A helical lysine of polynucleotide kinase, the target, stood out in the site studied here: side chains from all three binding loops (CDRs) of a nanobody gathered around it. All structures and binding outcomes described here came from computation, and none was measured.

Target sequence: MGWIGVDLDGTLAQYKSGQGSAIGKPVPQMAKRVTTWCKEKKEVRIFTARAETLKGRRDVERWLKDNGFPALVVTNIKDSDMSELWDDKAIRVVKNSGQPCKGCAGNSQFHHTESQSFLTNC

Starting nanobody sequence: EVQLVESGGGLVQAGGSLRLSCAASGFTFSWSLEGWYRQAPGKQRVVVASILNIWHIEYPDSVKGRFTISRDNAKNTVYLQMNSLKPEDTAVYYCAKELLGLDGAVDHWGQGTQVTVSS

Computed backbone of the complex, before any changes:
């Protein structure tokens, strides 16, 4: 089984406009989910743009330690072993269809409205 | 060497409170599943609290709301706060380092501390 990608800002960590480089407090439901996966020995990686720089990666590593998480891999690189992505900005596309799922379609800033009858449930 | 040393046991009247401490050494404490177990005379040893971090804390129904587990990673210590104690809470209480991924499996036991609740 591959690894689970979890975005940081807005997914695992609360995000508020104007925070600058600060990382918010853990989102409770997502923190519990990540904790449970790690207890079950599933591979979780923090998939974040902050990993673009050494400072960003170090800040995330420190944040994980300070909030009781294990030393998870912090990366901005997707590879073929990523099995799932958990991300507040994601639009799920139904495999081989080019269509977003119904739950995601209305959340896109760039997606033109489609008839609900053609969209697949998420 | 893994060591777990319990303290804080004693005699207390029903309705009272006690706080148990478990000082840990010999392993990486910050990501370790810790638990408190108890064994009443003639009974099997059973779990009464477990903690991995603040997002993963479990209690059986018999103590839920009365017992609180916590950890202090800076002091390598796990605590059990026991409130509203009842005579049926009388037991030897053990700190345990549990195996991750194997529910109920214990890697190492402390020596135990006696808790006696009088009516």
């Amino acid at each position: 089984m591959g690894w689970i990608g979890v975005d940081l800002d807005g997914t695992l960590a609360q995000y508020k406009s104007g925070q600058g480089s600060a990382i918010g407090k853990p989102v409770p439901q997502m923190a519990k989910r990540v904790t449970t996966w790690c207890k079950e020995k599933k591979e979780v990686r923090i998939f974040t743009a902050r990993a673009e720089t050494l400072k960003g990666r170090r800040d995330v590593e420190r944040w994980l330690k300070d909030n009781g998480f294990p030393a998870l891999v912090v990366t901005n690189i997707k590879d073929s072993d990523m099995s799932e992505l958990w991300d507040d900005k994601a639009i799920r596309v139904v495999k081989n269809s080019g269509q977003p799922c119904k739950g995601c379609a209305g959340n896109s800033q760039f997606h033109h409205t489609e008839s609900q009858s053609f969209l697949t449930n998420c | 060497e893994v060591q777990l040393v319990e303290s804080g046991g004693g005699l207390v009247q029903a309705g009272g409170s006690l706080r148990l401490s478990c000082a840990a050494s010999g392993f990486t404490f910050s990501w370790s599943l810790e638990g408190w177990y108890r064994q009443a005379p003639g009974k099997q040893r059973v779990v009464v609290a477990s903690i991995l971090n603040i997002w993963h804390i479990e209690y059986p129904d018999s103590v839920k709301g009365r017992f609180t587990i916590s950890r202090d990673n800076a002091k390598n210590t796990v605590y059990l706060q026991m409130n509203s104690l009842k005579p049926e809470d009388t037991a030897v209480y053990y700190c345990a380092k549990e195996l991750l991924g194997l529910d109920g499996a214990v890697d190492h036991w402390g020596q135990g501390t006696q808790v006696t609740v009088s009516s």

Residues were numbered sequentially along each chain, not by an antibody scheme. The lysine, target K39, lay against binder L33, L52 and H56 and formed a salt bridge with binder D103. Binder W31, N53 and W55 covered the neighbouring helix and loop surface. Each step made one or two replacements in the best design so far, called the parent.

Step 1 introduced W55L/H56Y into CDR2. W55 had rested on target P26, P28, A31, K32 and F69, and H56 on target K39. With the pair in place, the binder was predicted to bind far worse, and the parent was kept. The variant could not be placed reliably on the target. Leucine may have been too small for the surface under the tryptophan, although this step did not separate the replacements.

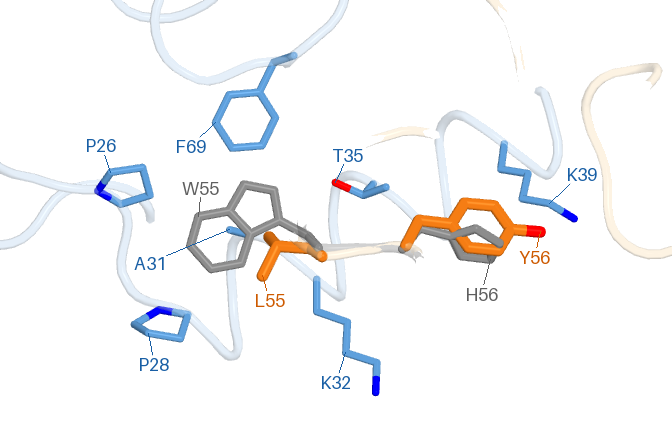
W55L/H56Y laid onto the parent's pose, with old side chains in gray, new ones in orange and target residues, including P28, K32, K39 and F69, in blue. Dashes in these pictures mark polar contacts in a single prediction; the discussion ignores those that don't recur across predictions.

Step 2 made W55R alone, over the same largely nonpolar target patch. Modelled affinity fell far below that of the parent, which stayed, and no dependable pose emerged. Arginine is long but charged and flexible, and it probably could not stand in for the broad indole ring.

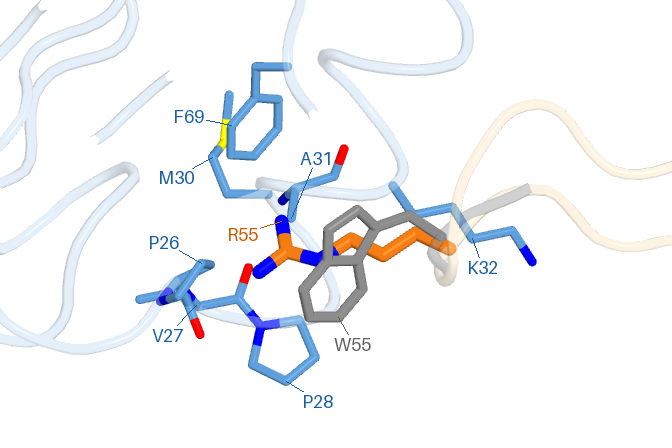
W55R laid onto the parent's pose, beside target P26, P28, A31, K32 and F69.

In step 3, W31G removed a CDR1 side chain that had contacted target C38, F69 and P70. The complex was predicted to be tighter, and the variant became the parent. G31 only grazed target G68, F69 and P70, but binder S30 gained a hydrogen bond to the target K65 backbone, and binder L52 now met target T35 and P70. The bulky tryptophan may have kept its neighbours from settling against the surface.

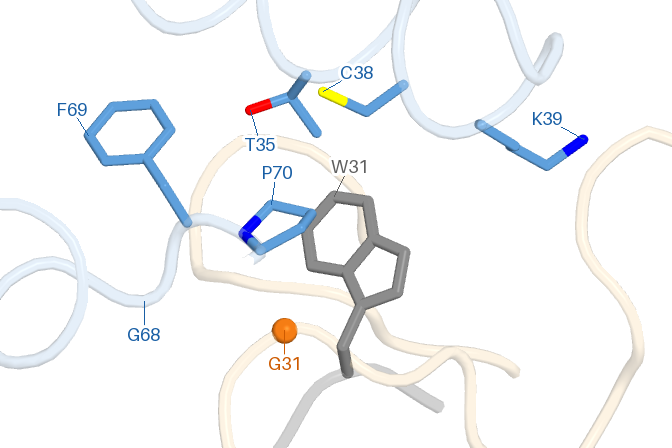
W31G with target C38, G68, F69 and P70.

Step 4 applied S30M to the serine bonded to the backbone of target K65. The variant was expected to bind far less strongly and was set aside. Its placement was uncertain, but methionine lacks the serine hydroxyl and needs more room, either of which could account for the result.

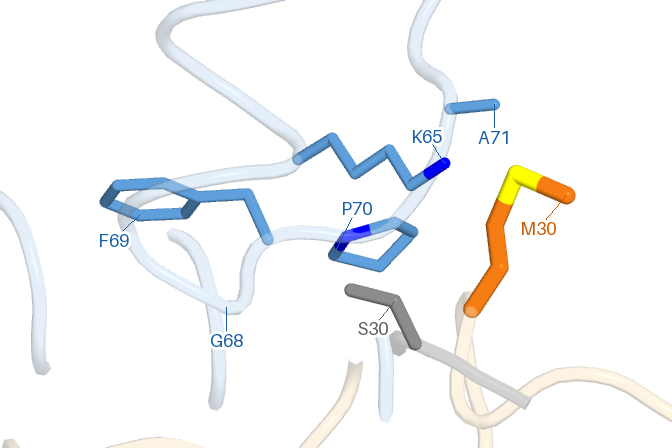
S30M near target K65, G68, F69, P70 and A71.

Step 5 tested N53D in CDR2. The asparagine had lain against target T35 and G68, hydrogen bonding to T35 and to the G68 backbone. With aspartate there, predicted binding was much worse, and the parent remained. No reliable pose was found. Aspartate keeps the shape of asparagine but exchanges its hydrogen-bond donor for a negative charge, probably a poor match for a backbone carbonyl.

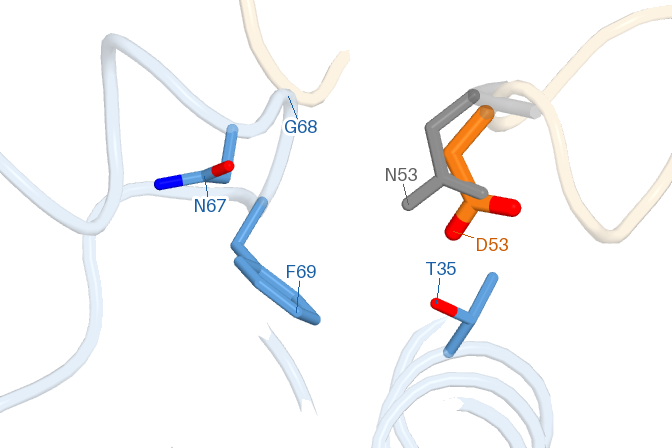
N53D laid onto the parent's pose, with target T35, N67, G68 and F69.

Step 6 brought L100Y into CDR3, where the leucine had leaned on target K39. Computed affinity dropped sharply, and the replacement was not kept. Without a trustworthy pose the cause stayed open, though the larger, polar-tipped ring may have fitted poorly beside the end of the target helix.

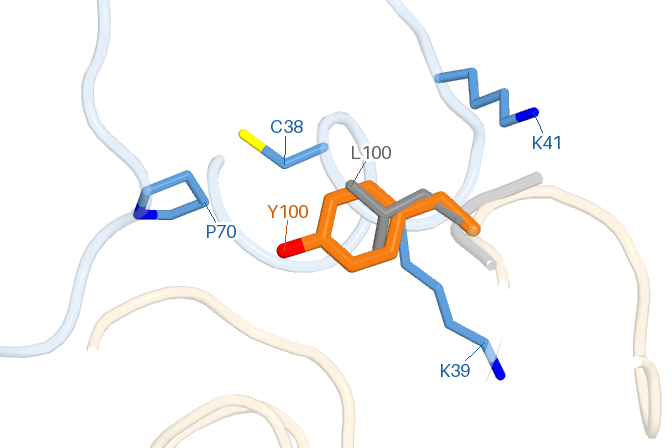
L100Y beside target C38, K39, K41 and P70.

In step 7, N53Y replaced the amide that linked target T35 and G68. The modelled complex was far weaker than that of the parent, which was retained, and had no well-defined arrangement. Tyrosine can donate a hydrogen bond, but its hydroxyl probably lay too far out to reproduce those of asparagine.

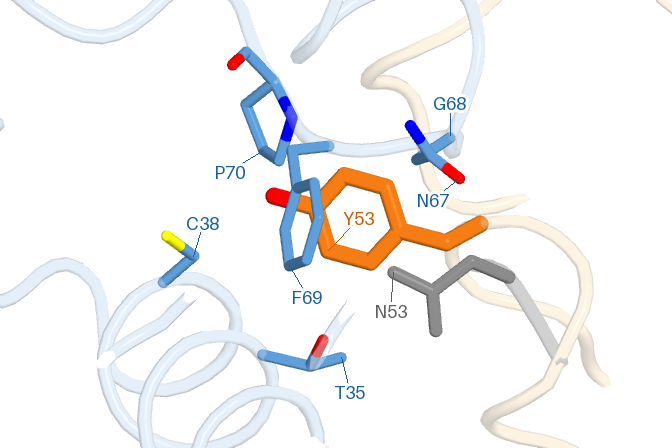
N53Y laid onto the parent's pose, among target T35, C38, N67, G68 and F69.

Step 8 combined S30L/G101H. Binder S30 had bonded to the target K65 backbone, and binder G101 had shared a main-chain hydrogen bond with target K39. The variant was predicted to bind much less strongly and was dropped. It gave no credible pose. Leucine removed a hydroxyl, and histidine may have distorted a glycine-dependent CDR3 conformation, but their effects could not be told apart.

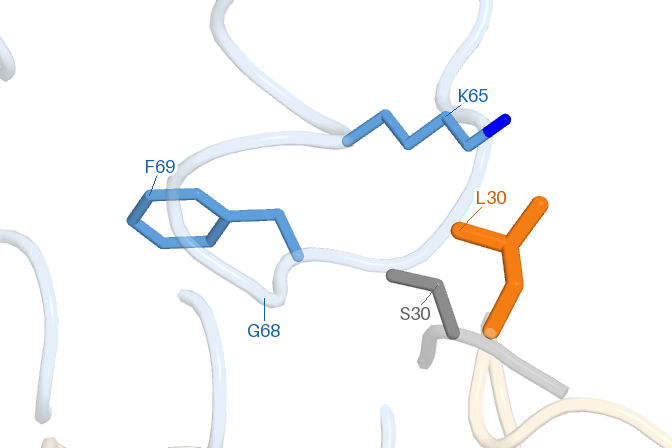
S30L with target K65, G68 and F69.

Step 9 made G31R, at the glycine that lightly brushed target G68, F69 and P70. With arginine in place, the binder was expected to bind far worse, so glycine stayed. The new contacts could not be established. Since both tryptophan and arginine ranked below glycine, this position appeared to suit large side chains poorly.

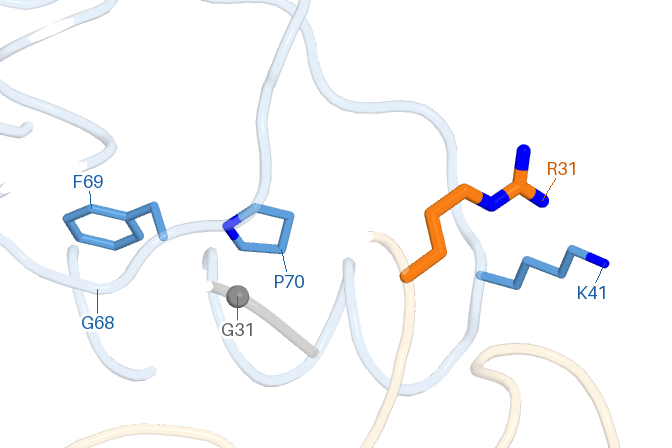
G31R laid onto the parent's pose, near target K41, G68, F69 and P70.

Step 10 placed N53L at the contact with target T35 and G68. Predicted affinity was greatly diminished, and the parent was unchanged. Here too the pose was unresolved. Leucine is close to asparagine in size but its side chain forms no hydrogen bonds; together with aspartate and tyrosine, it pointed to a need for a compact, neutral amide.

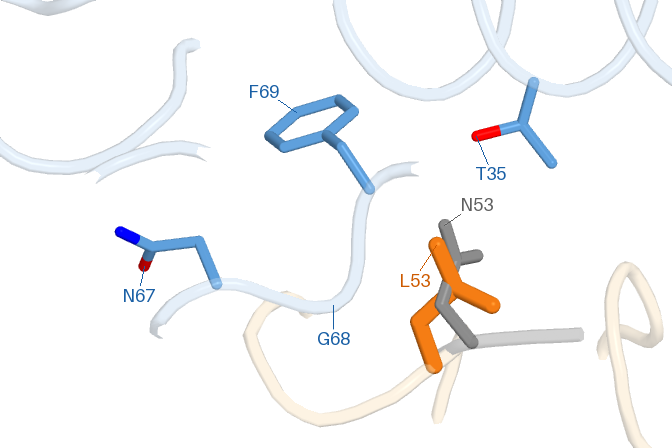
N53L beside target T35, N67, G68 and F69.

In step 11, S30Q altered the binder's hydrogen-bond partner for the target K65 backbone. The complex was computed to be less tight, and serine was kept. Q30 lay against target K65, P70 and A71 and bonded to the F69 backbone instead. A substitute polar link may explain why the loss was milder than with methionine, while the short serine apparently still fitted best.

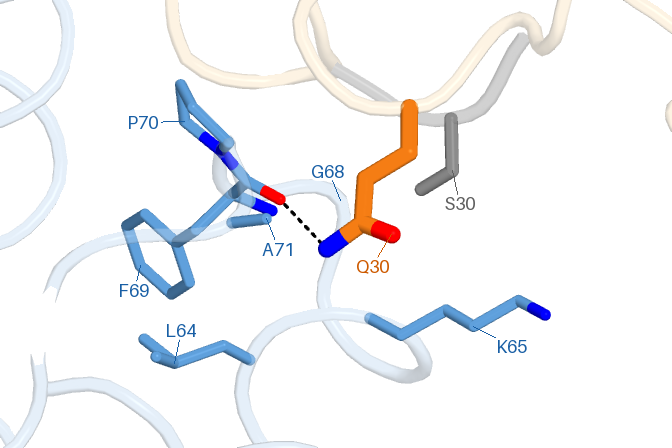
S30Q with target K65, F69, P70 and A71.

Step 12 made H56Y alone, at a histidine that touched target T35 and K39 in this parent. The variant was predicted to bind far more strongly and became the new parent. Y56 rested on K39, and the backbone of binder G101 gained a hydrogen bond to that lysine. The larger ring may have supported the aliphatic stem of K39 and steered its amine toward CDR3. The result also suggested that W55L had caused the loss in step 1, although the parent there was different.

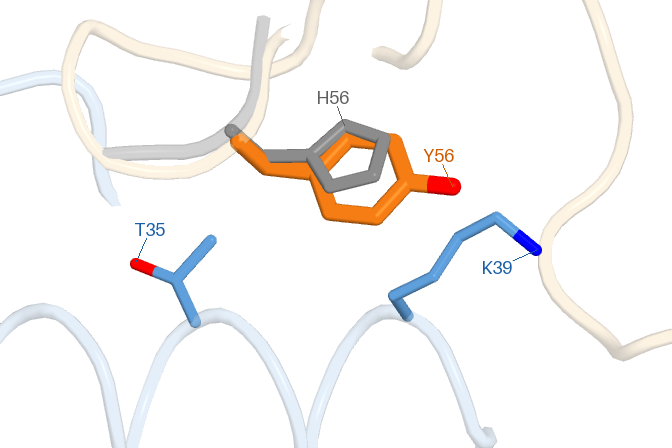
H56Y with target T35 and K39.

Step 13 paired Y56M/L100F, at residues that now contacted target K39 and K41, respectively. With both in place, modelled binding was worse, and neither was carried forward. M56 reached target T35, T36 and K39, F100 reached K39, K41 and P70, and binder W55 picked up target P28. The wider contact did not explain the decline. Losing the ring over K39 was one possible cause, but neither replacement was isolated.

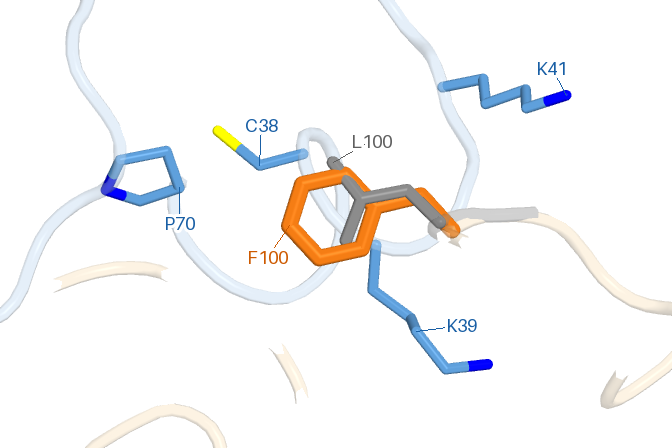
L100F among target C38, K39, K41 and P70.

Step 14 introduced L33E in CDR1, where leucine had flanked target K39. Computed affinity declined, and the parent stood. E33 kept that contact and added a salt bridge to the lysine. Binder Y56 gained target T36 and binder L102 gained K39 and E40, while binder L100 lost K41. The charge pair probably did not repay the cost of stripping water from a carboxylate.

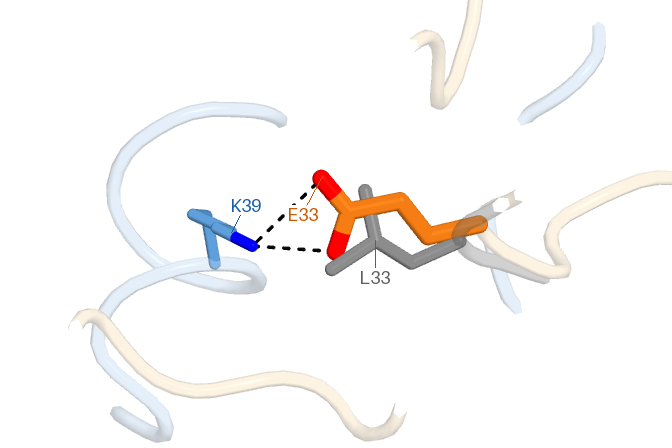
L33E next to target K39.

In step 15, L100I changed the leucine lying against target K41 into its isomer. The complex was predicted to be far less tight, and leucine was retained. I100 met target K39 instead, and binder D103 formed a salt bridge with that lysine as binder G101 lost a backbone hydrogen bond to it. Branching nearer the main chain may have shifted CDR3 into a less favorable arrangement.

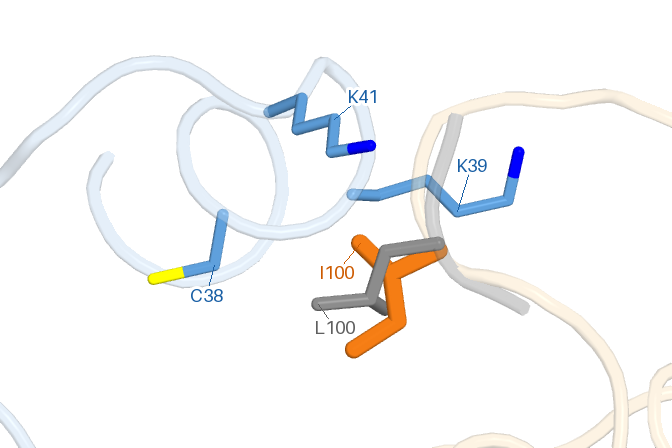
L100I with target C38, K39 and K41.

Step 16 tested L102Y, at a CDR3 residue that only skimmed target K39 and E40. The variant was expected to bind less strongly and was not adopted. Y102 made marginal contact with target K41. Again the D103 salt bridge appeared while a G101 backbone bond to K39 disappeared, suggesting that the backbone was the more valuable partner for this lysine.

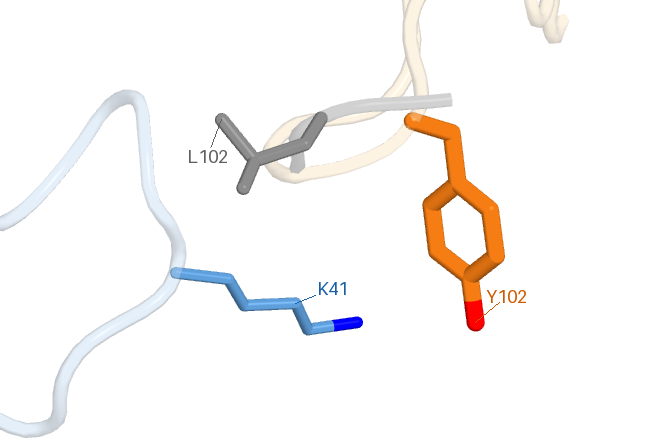
L102Y near target K41, with the parent laid onto the variant's pose.

Step 17 combined L52I/L102D. Binder L52 had sat against target T35 and P70, and L102 at the fringe of K39 and E40. With these replacements, the binder was predicted to bind better, and both were kept. I52 held T35 and P70 and added K39, whereas D102 remained peripheral. Binder W55 gained target P28, and binder L100 lost K41. Closer packing by isoleucine or an acidic group near the target lysines could have helped, but the credit could not be assigned.

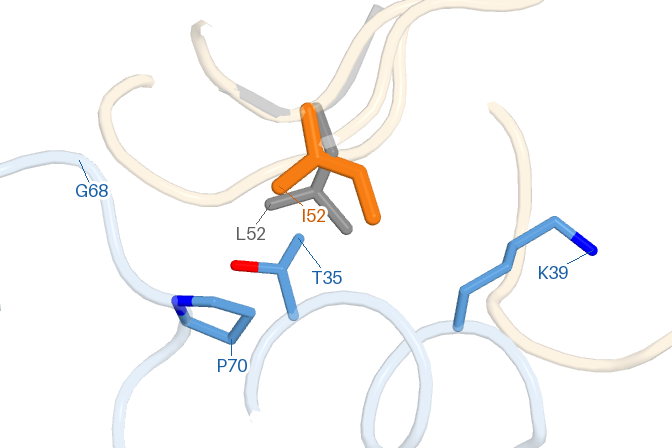
L52I with target T35, K39, G68 and P70.

The best design overall carried W31G/L52I/H56Y/L102D. It ranked far above the start in predicted binding, and its interface was modelled with confidence.

Final nanobody sequence: EVQLVESGGGLVQAGGSLRLSCAASGFTFSGSLEGWYRQAPGKQRVVVASIINIWYIEYPDSVKGRFTISRDNAKNTVYLQMNSLKPEDTAVYYCAKELLGDDGAVDHWGQGTQVTVSS

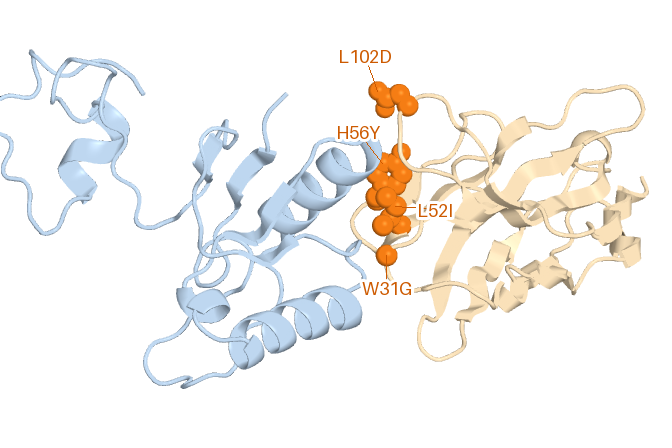
The whole final complex, with the target in pale blue, the binder in pale orange and the side chains that differ from the start as orange spheres.

Taken together, the predictions favored a binder that enclosed target K39 with the aliphatic L33 and I52 and the aromatic Y56, while offering it backbone hydrogen bonds from G101. They favored a broad tryptophan at binder position 55 over target P26, P28, A31, K32 and F69, and an asparagine at 53 linking target T35 to the G68 backbone. Small residues suited the adjacent part of CDR1: serine at 30 for the target K65 backbone and glycine at 31 for clearance. Leucine was preferred at 100, where it finally rested on target C38, and the peripheral position 102 accepted aspartate.

The predictions disfavored bulk at binder positions 30 and 31, loss of the amide at 53 or the indole at 55, and aromatic or beta-branched residues at 100. Variants that gained a salt bridge to target K39 all ranked below their parent, so the modelled preference at this lysine was for close nonpolar packing and backbone hydrogen bonds over direct charge pairing.